# Binding a helix of a sigma-70 region 4 protein

A leucine flanked by lysine and arginine side chains marks the site on this target, an RNA polymerase sigma-70 region 4 domain-containing protein from Lactobacillaceae. Facing it is a 92-residue minibinder. All structures and binding effects here are computed, not measured.

Target sequence, possibly one domain of the protein: MMPNLTYRERMTIQLLRNKRAGLQPSTQQAIANKFGLSKMYVSSIVAEKQHGKKSDEWRKKFVAYAGME

Starting binder: SPEEVVDIILEMTPEESEKVYEKIKEVLPEGAEKLKKYRMSMSPEESLVLLDMNIREIIENSNLSPERKEEALQILTTLLKVLAEKAKEANQ

Each candidate carries one or two replacements in the binder and is compared with the reference, the best design so far. The starting binder is the first reference.

## The binder's fourth helix and its neighbours

What is the verdict on lysine in place of Leu50: tighter, looser or the same binding?

Result: Much looser, by prediction. Leu50, on the fourth helix, nestles among the target's Leu5, Glu9, Thr12 and Ile13. With lysine, no reliable bound arrangement emerges, probably because a charge is costly to bury in this largely nonpolar spot.

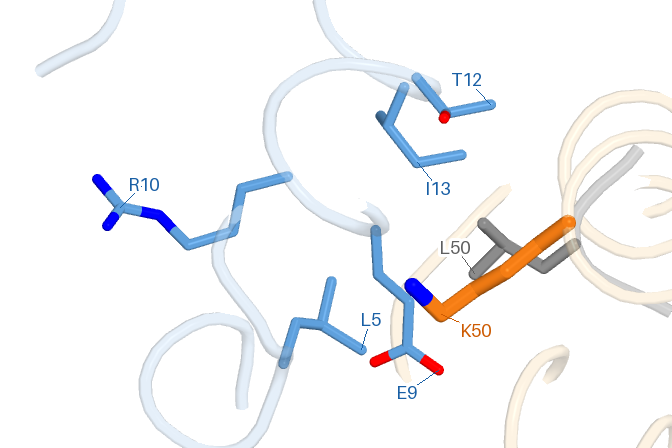
Lysine (orange) in place of Leu50 (gray), overlaid on the reference pose, with target Leu5, Glu9, Thr12 and Ile13 in blue. These views use one predicted model apiece and draw its polar contacts as dashes; the text follows the consensus of the predictions, so the two can differ.

Would you expect phenylalanine in place of Glu45 to loosen the binder's hold?

Result: No, the predicted hold is about the same. Glu45, on the fourth helix, only grazes the target's Leu16 and Arg20. The ring rests against Arg20, but binder Glu60 loses its salt bridges to target Arg8 and Lys49. These effects may cancel, and the replacement is not kept.

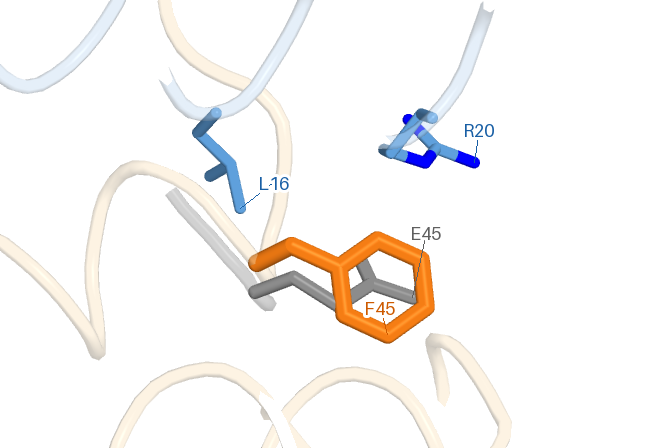
Phenylalanine in place of Glu45, with target Leu16 and Arg20.

With isoleucine in place of Leu10 and aspartate in place of Glu46, would binding suffer?

Result: Yes, predicted binding suffers greatly. Leu10, on the first helix, lies against target Leu16 and Lys19. Glu46, on the fourth, touches target Ile13 and Leu16 and forms a salt bridge with Arg17. The candidate cannot be placed with confidence. Altered branching or shorter reach could be responsible, but the pair does not separate them.

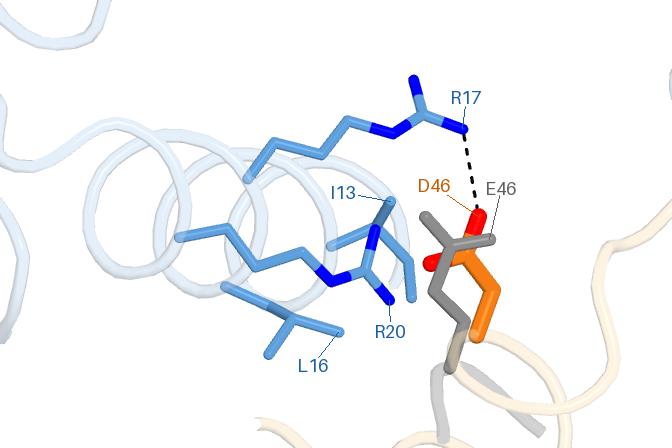
Aspartate in place of Glu46, with target Ile13, Leu16, Arg17 and Arg20.

Would the candidate with tyrosine in place of Asp7 bind less well than the reference?

Result: Yes, far less well in the model. Asp7, on the first helix, forms a salt bridge with target Lys19, whereas tyrosine finds no lasting partner. Binder Glu3 and Val6 also lose their contacts, suggesting that the bridge steadies this end of the helix.

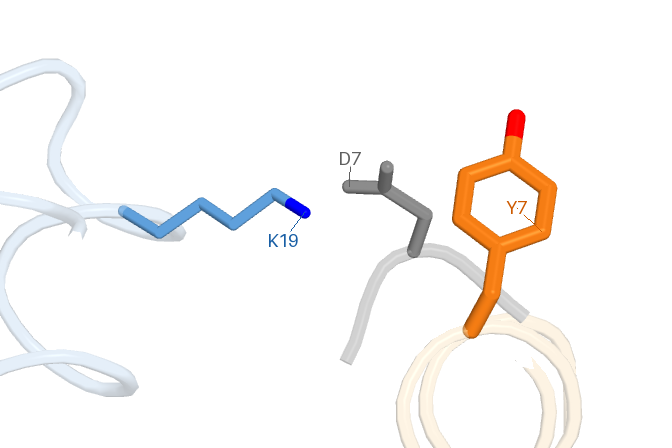
Tyrosine in place of Asp7, with target Lys19.

Is tyrosine in place of Leu50 likely to strengthen binding?

Result: No, it is predicted to weaken binding severely. Leucine's fit against target Leu5, Glu9, Thr12 and Ile13 gives way to an uncertain complex. Tyrosine is uncharged, so its bulk or polar hydroxyl may be the difficulty.

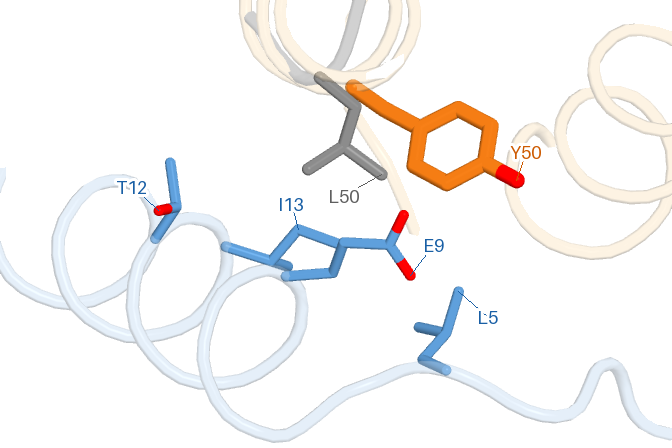
Tyrosine in place of Leu50, with target Leu5, Glu9, Thr12 and Ile13.

Could you say whether aspartate in place of Leu10, with glutamine in place of Glu45, favours binding?

Result: No, the pair is predicted to be unfavourable. Asp10 still touches target Leu16 and Lys19, adding salt bridges to Lys19 and Arg20 and a backbone hydrogen bond to Arg20. Binder Gln45 also leans on that arginine, while binder Glu3 and Val6 lose packing. The new polar bonds may not repay the loss of leucine's nonpolar surface.

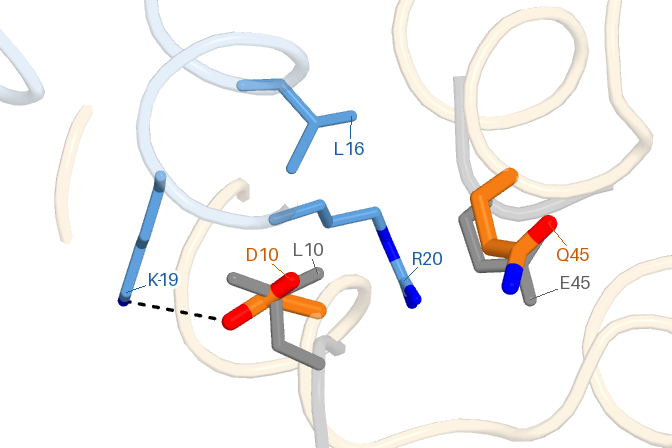
Aspartate in place of Leu10 and glutamine in place of Glu45, with target Leu16, Lys19 and Arg20.

## Along the target helix, from Arg8 to Arg17

Is binding tighter, looser or the same with lysine in place of Leu50 and isoleucine in place of Met53?

Result: Far looser, as computed. Met53 sits one turn beyond Leu50 and covers target Arg8, Glu9 and Thr12. This candidate has no dependable pose. Lysine alone already has that effect, so little can be learned about the isoleucine.

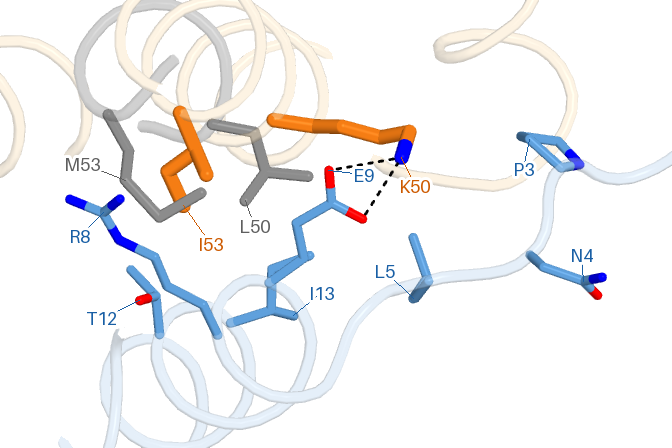
Lysine in place of Leu50 and isoleucine in place of Met53, with target Leu5, Arg8, Glu9, Thr12 and Ile13.

Would you expect lysine in place of Glu46 and tryptophan in place of Glu60 to loosen the hold?

Result: Yes, the modelled hold loosens sharply. Both fourth-helix glutamates form salt bridges, Glu46 with target Arg17 and Glu60 with target Arg8 and Lys49. Without them no convincing complex forms, plausibly because these basic residues lose their acidic partners.

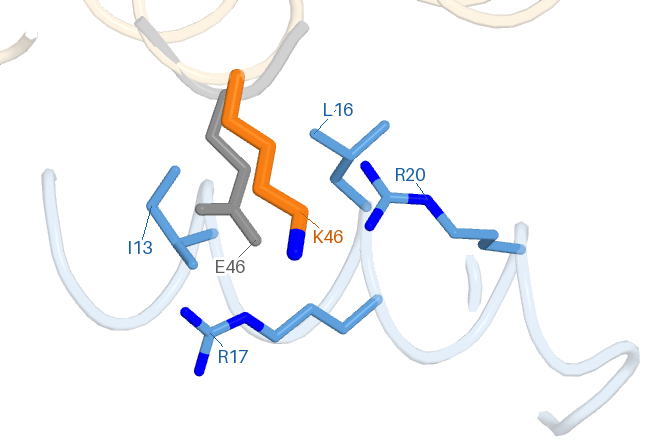
Lysine in place of Glu46, overlaid on the reference pose, with target Ile13, Leu16, Arg17 and Arg20.

If asparagine were put in place of Glu46, would binding suffer?

Result: Yes, it is expected to suffer badly. The binder's position on the target becomes uncertain. Asparagine is neutral and shorter than glutamate, so it cannot form the salt bridge to target Arg17 and probably covers less of Ile13 and Leu16.

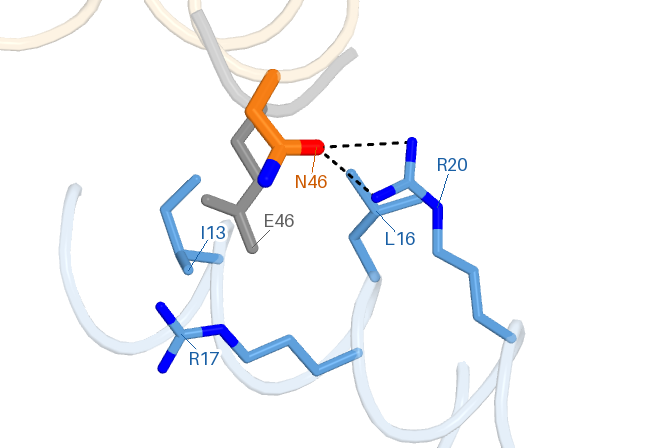
Asparagine in place of Glu46, with target Ile13, Leu16, Arg17 and Arg20.

Would a candidate with only lysine in place of Glu46 bind less well than the reference?

Result: Yes, much less well, by prediction. No trustworthy pose appears, and lysine would bring a positive charge towards target Arg17. This replacement is damaging even with binder Glu60 intact. Together, the aspartate, asparagine and lysine candidates suggest that position 46 needs both negative charge and reach.

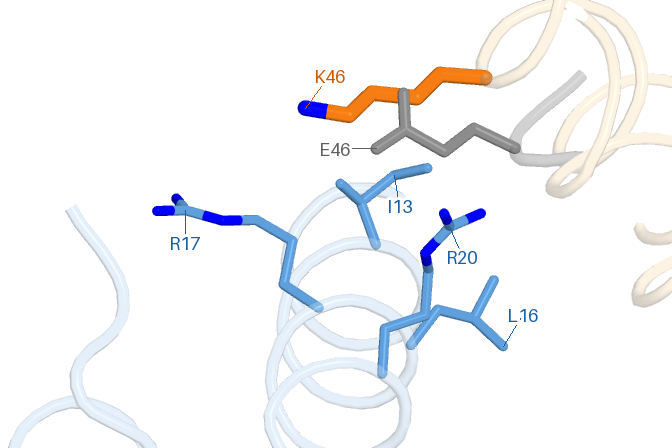
Lysine in place of Glu46, with target Ile13, Leu16, Arg17 and Arg20.

## Around the target's Glu9 and Lys19

Is threonine in place of Lys34 likely to strengthen binding?

Result: No, the model has it weakening. Lys34 reaches from the third helix to form a salt bridge with target Glu9. Threonine, short and neutral, makes no steady contact, which probably explains part of the decline. Binder Glu3, Val6 and Glu60 also give up contacts.

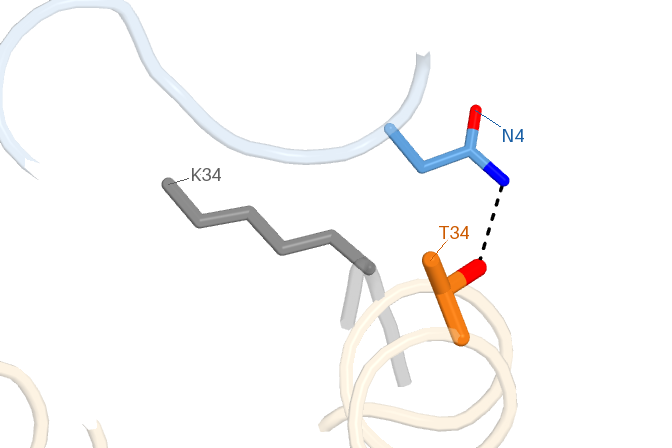
Threonine in place of Lys34, with the reference binder overlaid on the new pose and target Asn4 shown.

Are valine in place of Lys34 and aspartate in place of Asn54 a favourable combination?

Result: No, they are computed to be unfavourable. In the reference, target Glu9 has a salt bridge with Lys34 and a hydrogen bond with fourth-helix Asn54. Valine makes no lasting contact, and aspartate sets a negative charge beside Glu9. Repulsion may contribute, although losing the lysine could be enough.

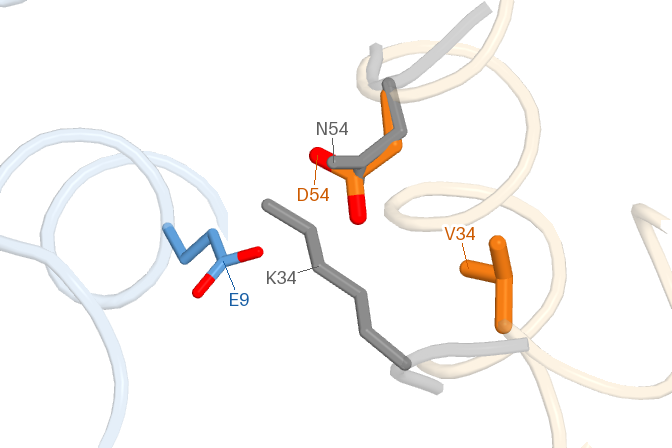
Valine in place of Lys34 and aspartate in place of Asn54, with target Glu9.

What is the verdict on glutamine in place of Asp7: tighter, looser or the same?

Result: Looser, in the prediction. Glutamine merely brushes target Lys19 where aspartate forms a salt bridge, and binder Glu3 and Val6 again lose packing. The setback is milder than with tyrosine, but both point to a need for negative charge here.

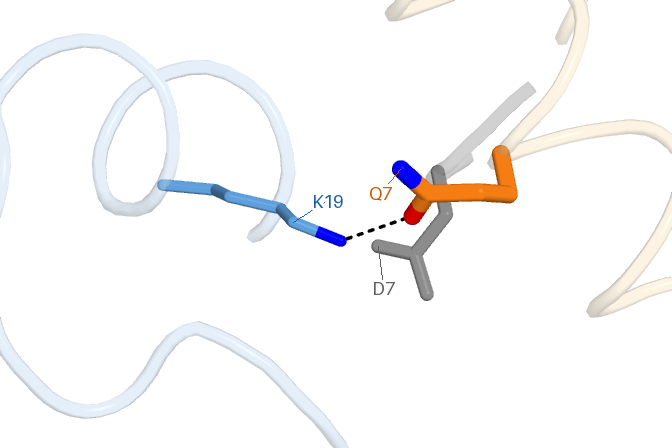
Glutamine in place of Asp7, with target Lys19.

## The fourth helix and the loop before it

Would you expect alanine in place of Val49 and leucine in place of Met53 to loosen the hold?

Result: Yes, the predicted hold loosens. Val49 presses against target Leu16, which alanine scarcely reaches. Leucine at 53 keeps target Arg8 and Glu9 but loses Thr12, and binder Glu3 and Val6 lose contacts too. Thinner packing is a plausible cause, with each replacement's share unknown.

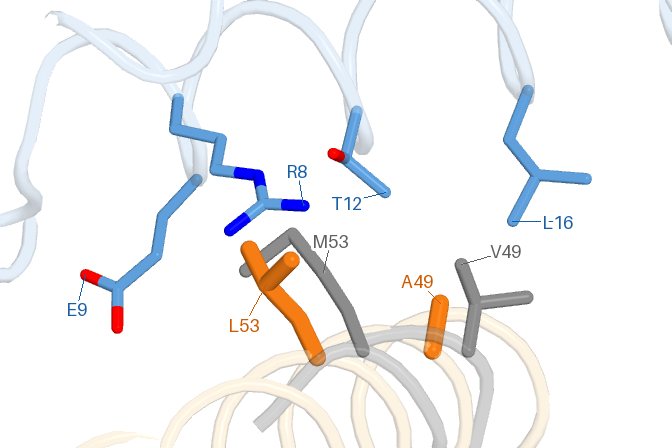
Alanine in place of Val49 and leucine in place of Met53, with target Arg8, Glu9, Thr12 and Leu16.

With proline in place of Ser43 and aspartate in place of Glu45, would binding suffer?

Result: No, predicted binding improves. Where Glu45 only skims the target, Asp45 sits against Leu16 and forms a salt bridge with Arg20. Binder Val49 also gains target Thr12. In the loop, Ser43 hardly touches target Arg20, and proline has no steady contact, though it may stiffen the approach to the fourth helix. Neither replacement can be credited alone, and both enter the new reference.

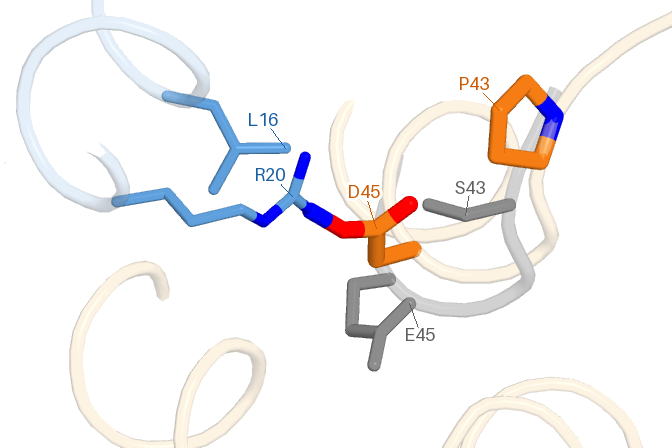
Proline in place of Ser43 and aspartate in place of Glu45, with target Leu16 and Arg20.

Would a candidate with glutamine in place of Val6 and lysine in place of Leu50 bind less well than this reference?

Result: Yes, far less well, as modelled. Val6, on the first helix, touches target Lys19, and Leu50 contacts target Glu9, Thr12 and Ile13. As with every candidate carrying Lys50, the pose is unreliable, so the glutamine's effect cannot be judged.

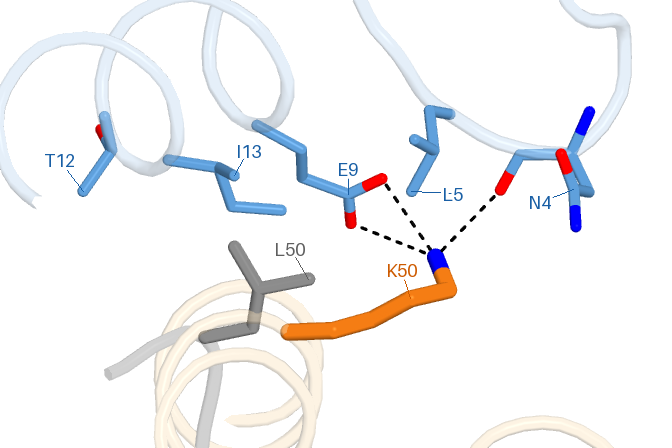
Lysine in place of Leu50, with target Asn4, Leu5, Glu9, Thr12 and Ile13.

Are phenylalanine in place of Tyr38 and methionine in place of Leu50 likely to strengthen binding?

Result: No, they are predicted to weaken it. In this reference, loop residue Tyr38 lies against target Pro3, whereas phenylalanine meets Asn4. Methionine keeps target Glu9 and Ile13 but misses Thr12, and binder Met42 leaves target Leu5. A poorer nonpolar fit may outweigh the contacts gained by binder Lys34 and Glu46.

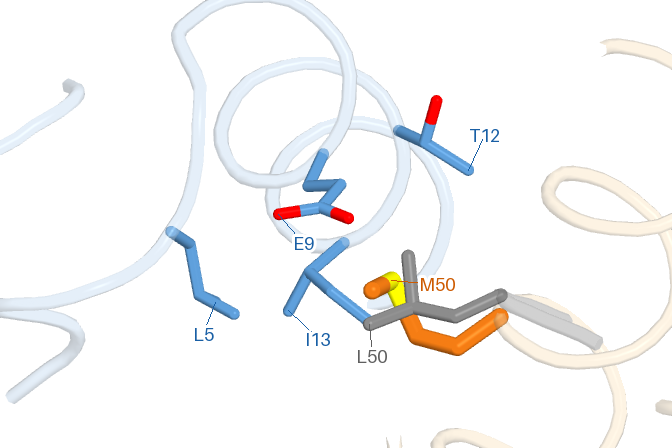
Methionine in place of Leu50, with target Leu5, Glu9, Thr12 and Ile13.

Could you say whether histidine in place of Asn54 is favourable for binding?

Result: Yes, it is predicted to be favourable. Asn54 makes only glancing contact with target Glu9 in this reference. Histidine both hydrogen-bonds to that glutamate and rests against it, while binder Val6 gains target Leu16. The ring probably helps by combining a hydrogen-bond donor with a broader surface, and it is kept.

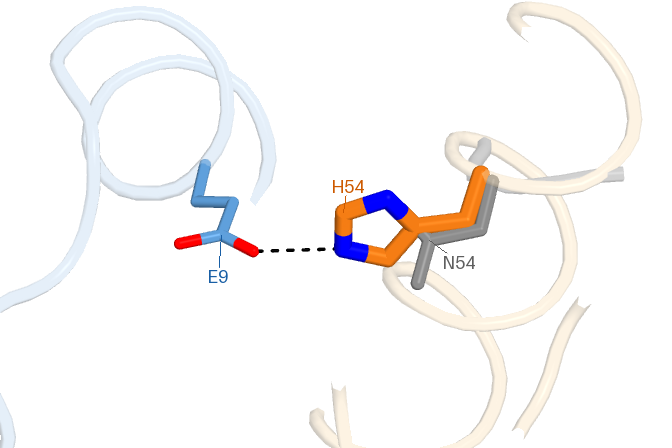
Histidine in place of Asn54, with target Glu9.

## The whole interface

The best design has proline in place of Ser43, aspartate in place of Glu45 and histidine in place of Asn54. It is predicted to bind far better than the starting binder, and its interface is modelled with confidence.

Final binder: SPEEVVDIILEMTPEESEKVYEKIKEVLPEGAEKLKKYRMSMPPDESLVLLDMHIREIIENSNLSPERKEEALQILTTLLKVLAEKAKEANQ

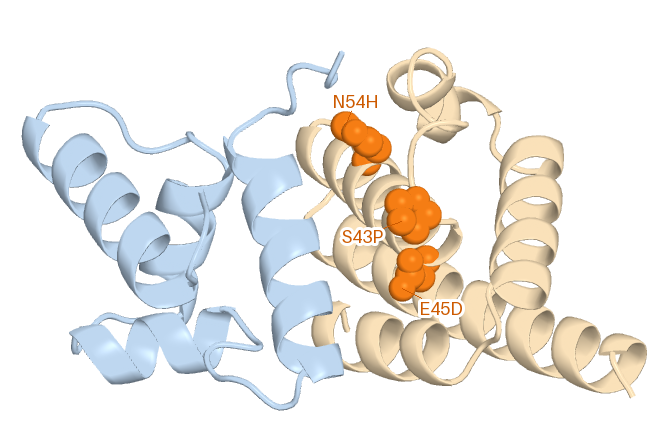
The final complex, with the target pale blue, the binder pale orange and the side chains that differ from the start as orange spheres.

The predictions favour nonpolar side chains along the target's Thr12, Ile13 and Leu16, supplied by binder Val6, Leu10, Val49, Leu50 and Met53. Nearby, binder Tyr38 covers target Pro3 and Leu5.

Around this strip, they favour acidic binder residues facing basic target residues: Asp7 with Lys19, Glu46 with Arg17, and Asp45, introduced alongside Pro43, with Arg20. At the edges, binder Glu3 pairs with target Lys39, and binder Glu57 and Glu60 with target Arg8, although none of these is tested alone. The target's Glu9 appears to prefer a hydrogen-bond donor such as binder His54. Binder Lys34 also seems worth keeping, even though its salt bridge is absent from the final model.

The predictions argue most strongly against lysine or tyrosine at binder position 50 and against losing the negative charge at 46 or 7. On the less certain evidence of paired replacements, they also discourage aspartate at 10 or 54 and reduced packing at 49 and 53.